Researcher: The target is the UPF0102 protein DCR42_03315, from Flavobacteriia: MAEHNLFGKEAEAKAKAYLLNKGYALLEQNYRAGRAEVDLLMQKKEKLICIEVKARSTDFFGTPQQFISSKKIKLLVEAVNHYLEENQMDLEVRFDVIAITIQGQNWKLKHLKNAFYAWE

The starting design is a 65-residue minibinder: QISPERWELIAQAMDILIDELLKNPDDPNAVRIGADGEPVFPDDDDEDSDEEAQRRGREILDALQ

Computed backbone of the complex, before any changes:
Amino acid sequence: MAEHNLFGKEAEAKAKAYLLNKGYALLEQNYRAGRAEVDLLMQKKEKLICIEVKARSTDFFGTPQQFISSKKIKLLVEAVNHYLEENQMDLEVRFDVIAITIQGQNWKLKHLKNAFYAWE
Amino acid sequence: QISPERWELIAQAMDILIDELLKNPDDPNAVRIGADGEPVFPDDDDEDSDEEAQRRGREILDALQ
Repeated sequence: MAEHNLFGKEAEAKAKAYLLNKGYALLEQNYRAGRAEVDLLMQKKEKLICIEVKARSTDFFGTPQQFISSKKIKLLVEAVNHYLEENQMDLEVRFDVIAITIQGQNWKLKHLKNAFYAWE
Repeated sequence: QISPERWELIAQAMDILIDELLKNPDDPNAVRIGADGEPVFPDDDDEDSDEEAQRRGREILDALQ
């Protein structure tokens, strides 16, 4: 029923708490611009950090709806550009992925900095 | 300008890397989060560096071509 939404929201909350503890400042959560939604938009130093949170339980690995598509990446770029223009910011942009899983009672998190563009 | 086909390969490589990282619970770079929601951080130097994961992602990308 609401179990799917609750898992994703809890994973996003843990990613946010992790980043706040690492010194990232929260600018927006679930930021919407056109057809895009950015999970977390944060700032650290002079960088705008666009965060995509990918959460998986051990039972959901390989589910297609959690794959990042090229269309998703393009929409995230558009949303970030809109945010920069609307707020008159001139910051370097970085796209990160936070991968989160739960094993037993423990949540495990991996922060992949500078995703996507590092391999262009 | 990166072609749509190149972007699709990059997205596929990232999904594969994420699956590898999530399946390996003993990854020393993984951060534990306690049951109370408070992050439990290993005492390591990980600021703005993710060189090993980026190298692995590039290997996966090259294999897809």

How does it sit?

Modeller: Every structure and binding effect here is computed, not measured. The binder's first helix runs from the target's Ser70 and Trp119 across to its sheet, near Val97 and Ala99. A short binder strand pairs with the target's Trp107 and Leu109, and the second helix reaches the target's Lys113 and Trp119. Each variant is compared with the parent, the best design so far.

Researcher: Would I10G, A11G, L17G and V31E together be a predicted gain or loss for binding?

Modeller: A loss, with no reliable placement on the target. In the parent, binder Ile10 and Leu17 lie against the target's Trp119, Ala11 against Ser69, and Val31 against Tyr18 and Leu109. Glycines probably strip away that packing and loosen the helix, while glutamate brings charge to a greasy spot.

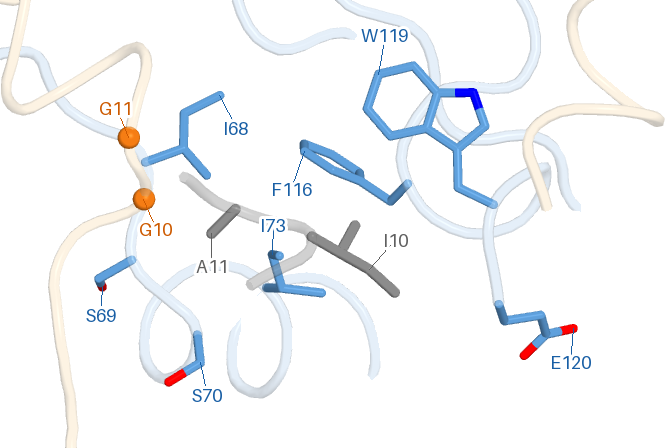
I10G and A11G laid onto the parent's pose near target Ser69, Phe116 and Trp119, with old side chains gray, new ones orange and target residues blue. Here and below, any dashes link polar atoms that lie close in one sampled model; the text follows the consensus of the predictions, so the two can differ.

Researcher: Hypothetically, would E8W, A11L, L17E and L21E make binding worse or better?

Modeller: Worse, by prediction, and the pose is uncertain. The parent's Glu8 hydrogen-bonds to target Ser70, and its Leu17 and Leu21 both touch target Leu112. Charging those leucines likely spoils a hydrophobic face, and the added bulk at 8 and 11 may crowd the target's serines.

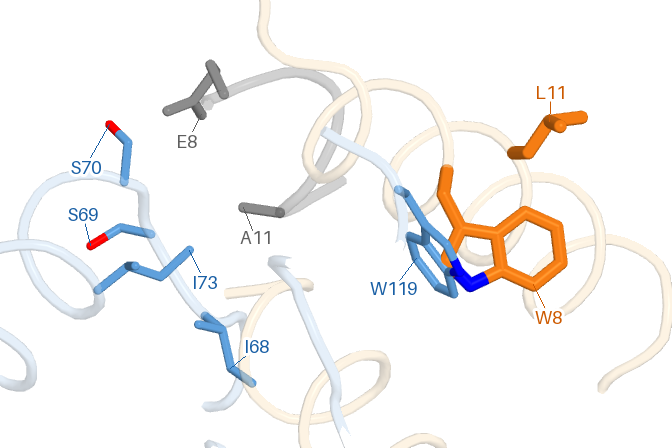
A11L and E8W laid onto the parent's pose near target Ser69, Ser70 and Ile73.

Researcher: Is the L21I, L22F, I33L variant an expected upgrade or downgrade for binding?

Modeller: A large upgrade, and it becomes the parent. Binder Phe22 keeps the leucine's contacts with target Arg56 and Ala99, trading Ile100 and Thr101 for Lys54 and Ala55. A broad ring may suit these small residues and long aliphatic stems. Binder Ile21 still meets target Lys110 and Leu112, and Leu33 preserves the strand pairing. The credit can't be divided.

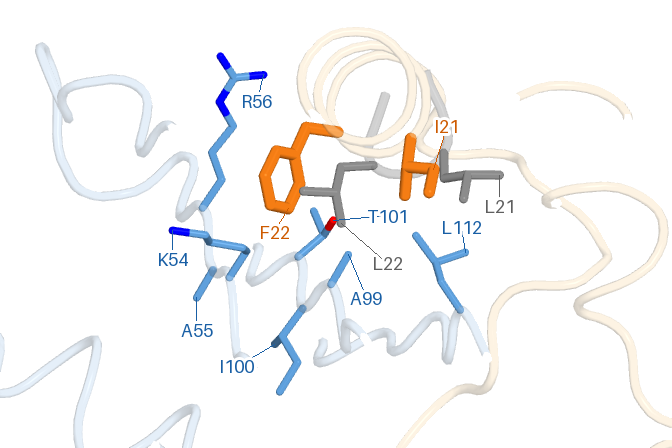
L22F and L21I with target Lys54, Ala55, Arg56, Ala99 and Leu112.

Researcher: Is predicted binding preserved with D19Y, R32L, L33R and Q54E?

Modeller: No, it's greatly reduced, and no dependable pose emerges. The parent has a salt bridge from Asp19 to target Arg56, and a hydrogen bond from Gln54 to target Lys113's backbone, which glutamate couldn't donate. Arginine at 33 would put charge against target Trp107 and Leu109. Removing binder Arg32's possible repulsion with target Lys108 doesn't rescue the set.

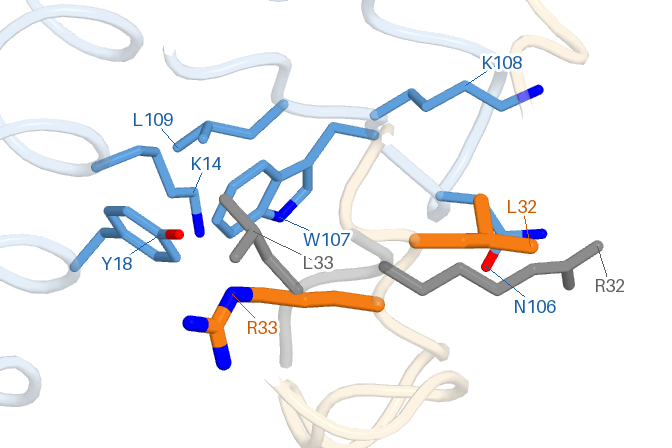
L33R and R32L with target Tyr18, Trp107, Lys108 and Leu109.

Researcher: In modelled binding, is D15S, E38K, D43T an improvement or a regression over the parent?

Modeller: An improvement, so these carry forward. Binder Asp15 bonded to target Ile68's backbone; serine bonds to both Phe67 and Ile68, plausibly because a small hydroxyl fits close to that loop. Binder positions 38 and 43, previously without steady partners, now reach target Asn21 and Lys22. The gain comes despite binder Asp19 losing its salt bridge.

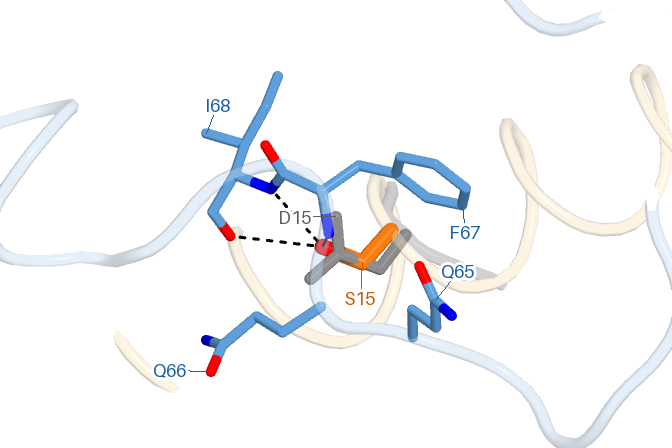
D15S with target Gln66, Phe67 and Ile68.

Researcher: Would L33M with L61H be a computed gain or loss for binding?

Modeller: A large loss, leaving the placement unresolved. The parent's Leu33 nestles against target Lys14, Trp107 and Leu109, and its Leu61 against Trp119. Methionine is more flexible and histidine more polar, so either might weaken an anchor.

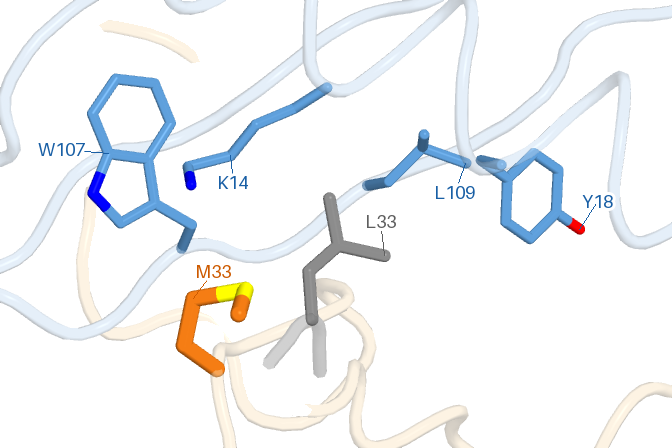
L33M laid onto the parent's pose near target Lys14, Trp107 and Leu109.

Researcher: Would E8I, M14Y, K23Q and A35G be expected to make binding worse or better?

Modeller: Worse. Binder Tyr14 adds target Phe116 to methionine's contacts, but Ile8 can't keep glutamate's hydrogen bond to target Ser70, and Gln23 drops lysine's bond to the backbone of target Gly62. Binder Gly35 keeps its backbone bond. The lost polar contacts may outweigh the extra packing.

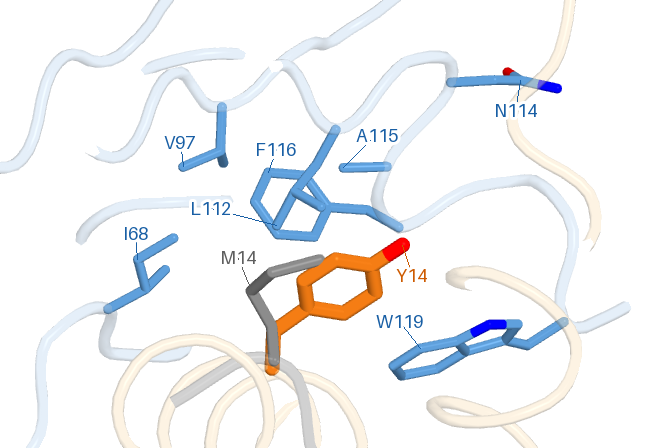
M14Y with target Ala115, Phe116 and Trp119.

Researcher: Is R6K, A35L, Q54I, G57S a predicted upgrade or downgrade?

Modeller: A steep downgrade. Binder Arg6 and Gln54 bonded to the backbones of target Trp119 and Lys113; their replacements only rest against Trp119 and Tyr117. Binder Leu35 keeps its backbone bond, and Ser57 merely grazes the target. Losing those hydrogen bonds may unseat the helices, since binder Leu17 also leaves target Trp119.

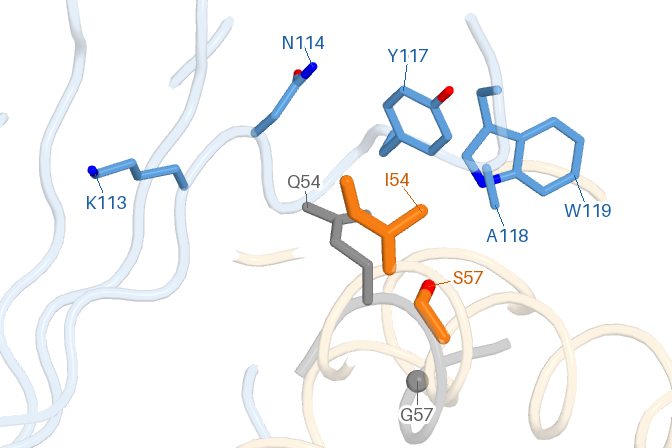
Q54I and G57S with target Lys113, Tyr117, Ala118 and Trp119.

Researcher: Does modelled binding hold up with D19E, F41E and T43D?

Modeller: Yes, it's essentially preserved, and the parent stays. The longer binder Glu19 reaches target Arg56 for a salt bridge, and Asp43 turns threonine's hydrogen bond with target Lys22 into another. Position 41 has no steady partner either way. Exposed salt bridges often add little, and binder Arg6 and Asp44 lose hydrogen bonds.

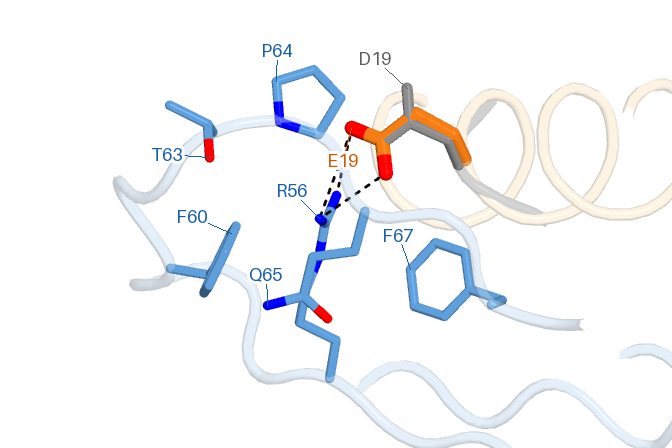
D19E with target Arg56, Pro64 and Phe67.

Researcher: Is I18L with E52Q a predicted improvement or regression?

Modeller: An improvement, and both are kept. Binder Leu18 touches target Phe67, Ile68 and Val97, just as isoleucine did, while position 52 stays unengaged. The contacts don't explain the gain, though leucine generally suits a helix better.

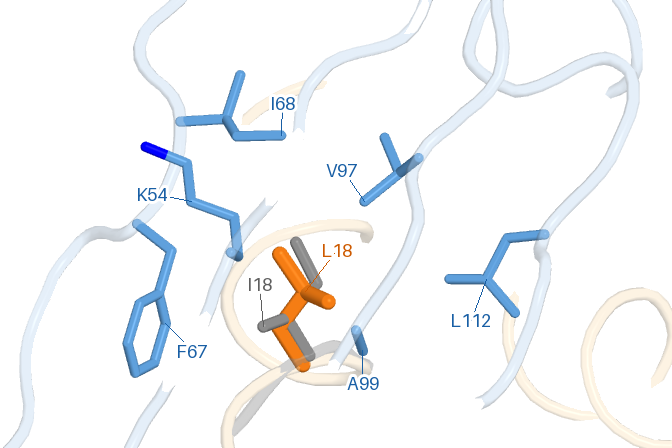
I18L with target Phe67, Ile68 and Val97.

Researcher: Would P39R and Q54Y be an expected gain or loss?

Modeller: A heavy loss. Binder Pro39 lay against target Tyr18, whereas arginine finds no steady partner, and neighbouring loop contacts disappear. Binder Tyr54 leans on target Ala118 and Trp119 but gives up glutamine's hydrogen bonds to Lys113 and Trp119. Either edit could be responsible.

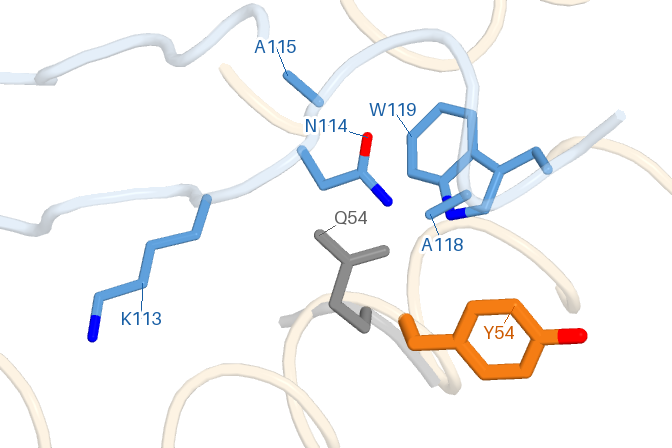
Q54Y with target Lys113, Ala118 and Trp119.

Researcher: Hypothetically, would I21Q, D50A and Q54L leave the binder worse or better at binding?

Modeller: Much worse, as modelled. Binder Gln21 gains a hydrogen bond to target Lys110 but loses isoleucine's packing with Leu112. Binder Ala50 and Leu54 still touch the target, yet neither side chain can bond to Lys113's backbone as before. Polar and greasy groups each seem misplaced.

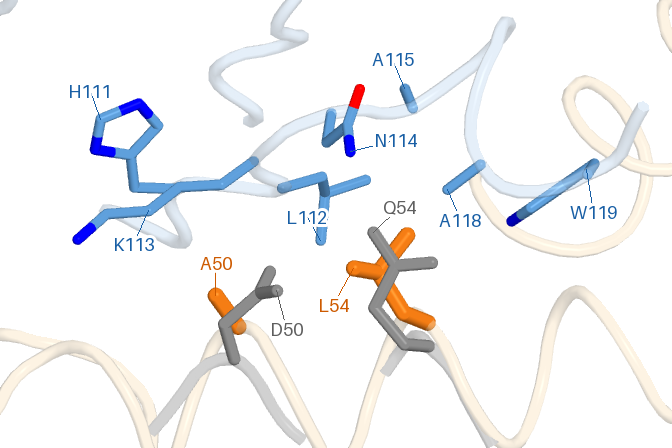
Q54L and D50A with target Lys113, Asn114 and Trp119.

Researcher: For computed binding, is S15D with F22L an upgrade or a downgrade?

Modeller: A downgrade. Both restore starting residues. Binder Asp15 keeps serine's bonds to target Phe67 and Ile68, Leu22 touches the same residues as phenylalanine, and Asp19 regains its bridge to target Arg56. The contacts alone don't account for it; perhaps leucine fills the site less fully, or aspartate costs more to bury.

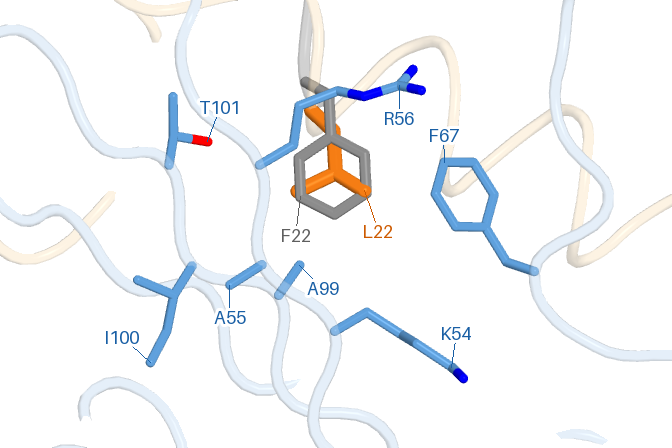
F22L with target Lys54, Arg56, Phe67 and Ala99.

Researcher: Is binding predicted to survive N29Y, R32P, D50T and Q54H?

Modeller: It's preserved and improved, giving a new parent. Binder Thr50 keeps aspartate's bond to target Lys113's backbone and adds one to His111's. Binder His54 also keeps the Lys113 bond, while packing against target Asn114 and Trp119. Both combine hydrogen bonding with packing surface, which may suit this exposed backbone. Binder Tyr29 and Pro32 only skim the target, though they could help indirectly.

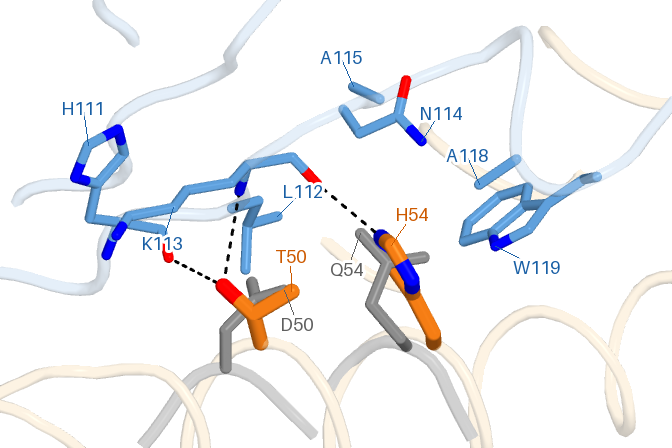
Q54H and D50T with target His111, Lys113, Asn114 and Trp119.

Researcher: Is A11L, F22L, S49D a modelled improvement or regression?

Modeller: A severe regression. Shrinking binder Phe22 now forfeits target Phe67, Ile100 and Thr101. Binder Leu11 meets target Ser69 and Ser70 as alanine did, but its bulk may shift the helix, as binder Ser15 loses its bond to target Ile68. Position 49 stays peripheral.

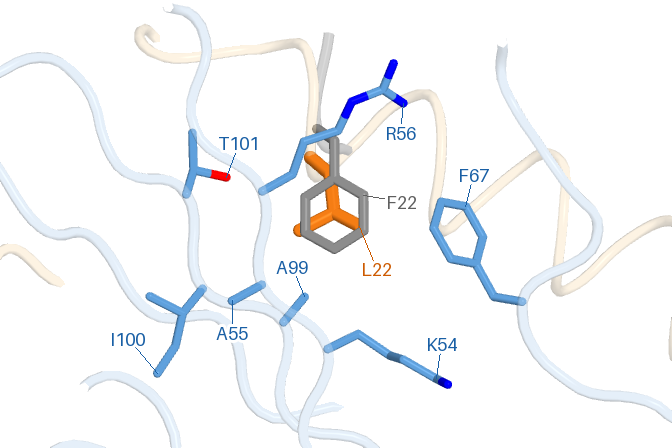
F22L with target Phe67, Ala99, Ile100 and Thr101.

Researcher: Would A13M and P39F be a predicted gain or loss?

Modeller: A loss. Binder Phe39 spreads beyond proline's contact with target Tyr18 to Lys14, Trp107 and nearby sheet residues, and Met13 touches target Trp119 as alanine did. But binder Trp7 leaves target Phe116, and Leu17 leaves Trp119. Added bulk may be displacing the first helix.

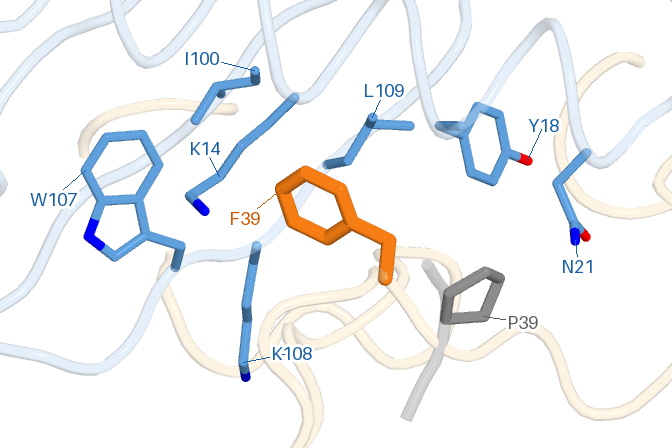
P39F with target Lys14, Tyr18, Trp107 and Leu109.

Researcher: Would A11Q and P25K make expected binding worse or better?

Modeller: Far worse, with no trustworthy pose. The parent's Ala11 sits against target Ser69 and Ser70, where glutamine may not fit. Its Pro25 touches target Thr58 and Gln103 and bonds through its backbone to Lys108; lysine could loosen that turn and add repulsion.

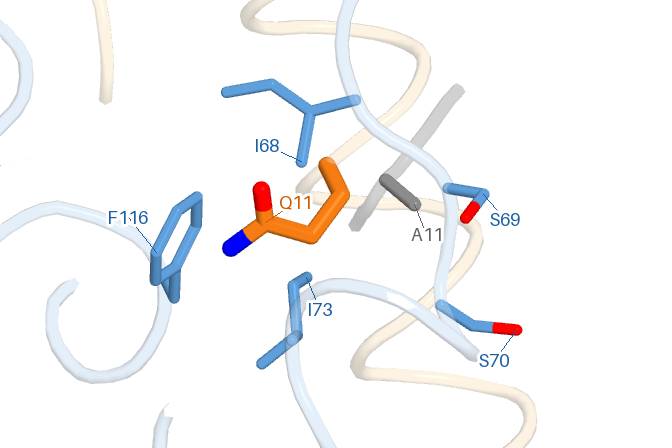
A11Q laid onto the parent's pose near target Ser69, Ser70 and Ile73.

Researcher: Which design comes out best overall?

Modeller: The one carrying D15S, I18L, L21I, L22F, N29Y, R32P, I33L, E38K, D43T, D50T, E52Q and Q54H. It has a confidently modelled interface and is predicted to bind far better than the start.

Its sequence is: QISPERWELIAQAMSILLDEIFKNPDDPYAVPLGADGKPVFPTDDDEDSTEQAHRRGREILDALQ

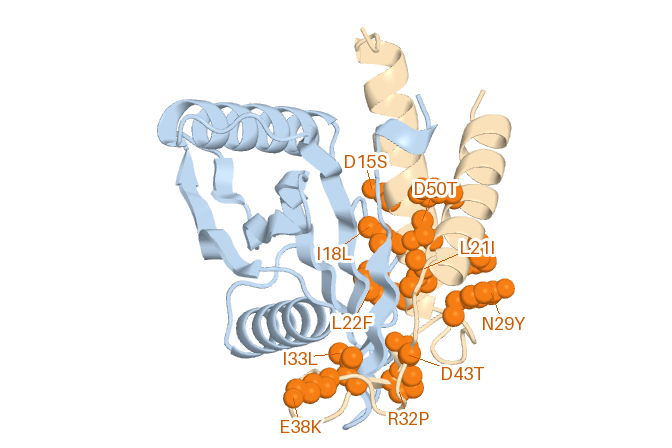
The whole final complex, with the target pale blue, the binder pale orange and side chains that differ from the start as orange spheres.

Researcher: What does this target want from a binder?

Modeller: The edits came in groups, so single-position preferences are inferences. The predictions favor a hydrophobic first helix: binder Trp7, Ile10, Met14 and Leu17 along target Phe116 and Trp119, Leu18 against Phe67 and Val97, Ile21 against Leu112, and Phe22 over Ala55 and Ala99. Binder Leu33 suits the strand pairing beside target Trp107, and Leu61 helps cover Trp119.

Around that core, they favor hydrogen-bonding side chains: binder Arg6, Ser15, Thr50 and His54 facing target backbone, and Glu8 facing Ser70. They also favor keeping alanine at binder position 11 and prolines at 25 and 39. They disfavor glycine or charge on the hydrophobic face, a smaller residue at 22, and losing the bond from position 54 to target Lys113. Extra salt bridges or broader packing alone don't ensure better predicted binding.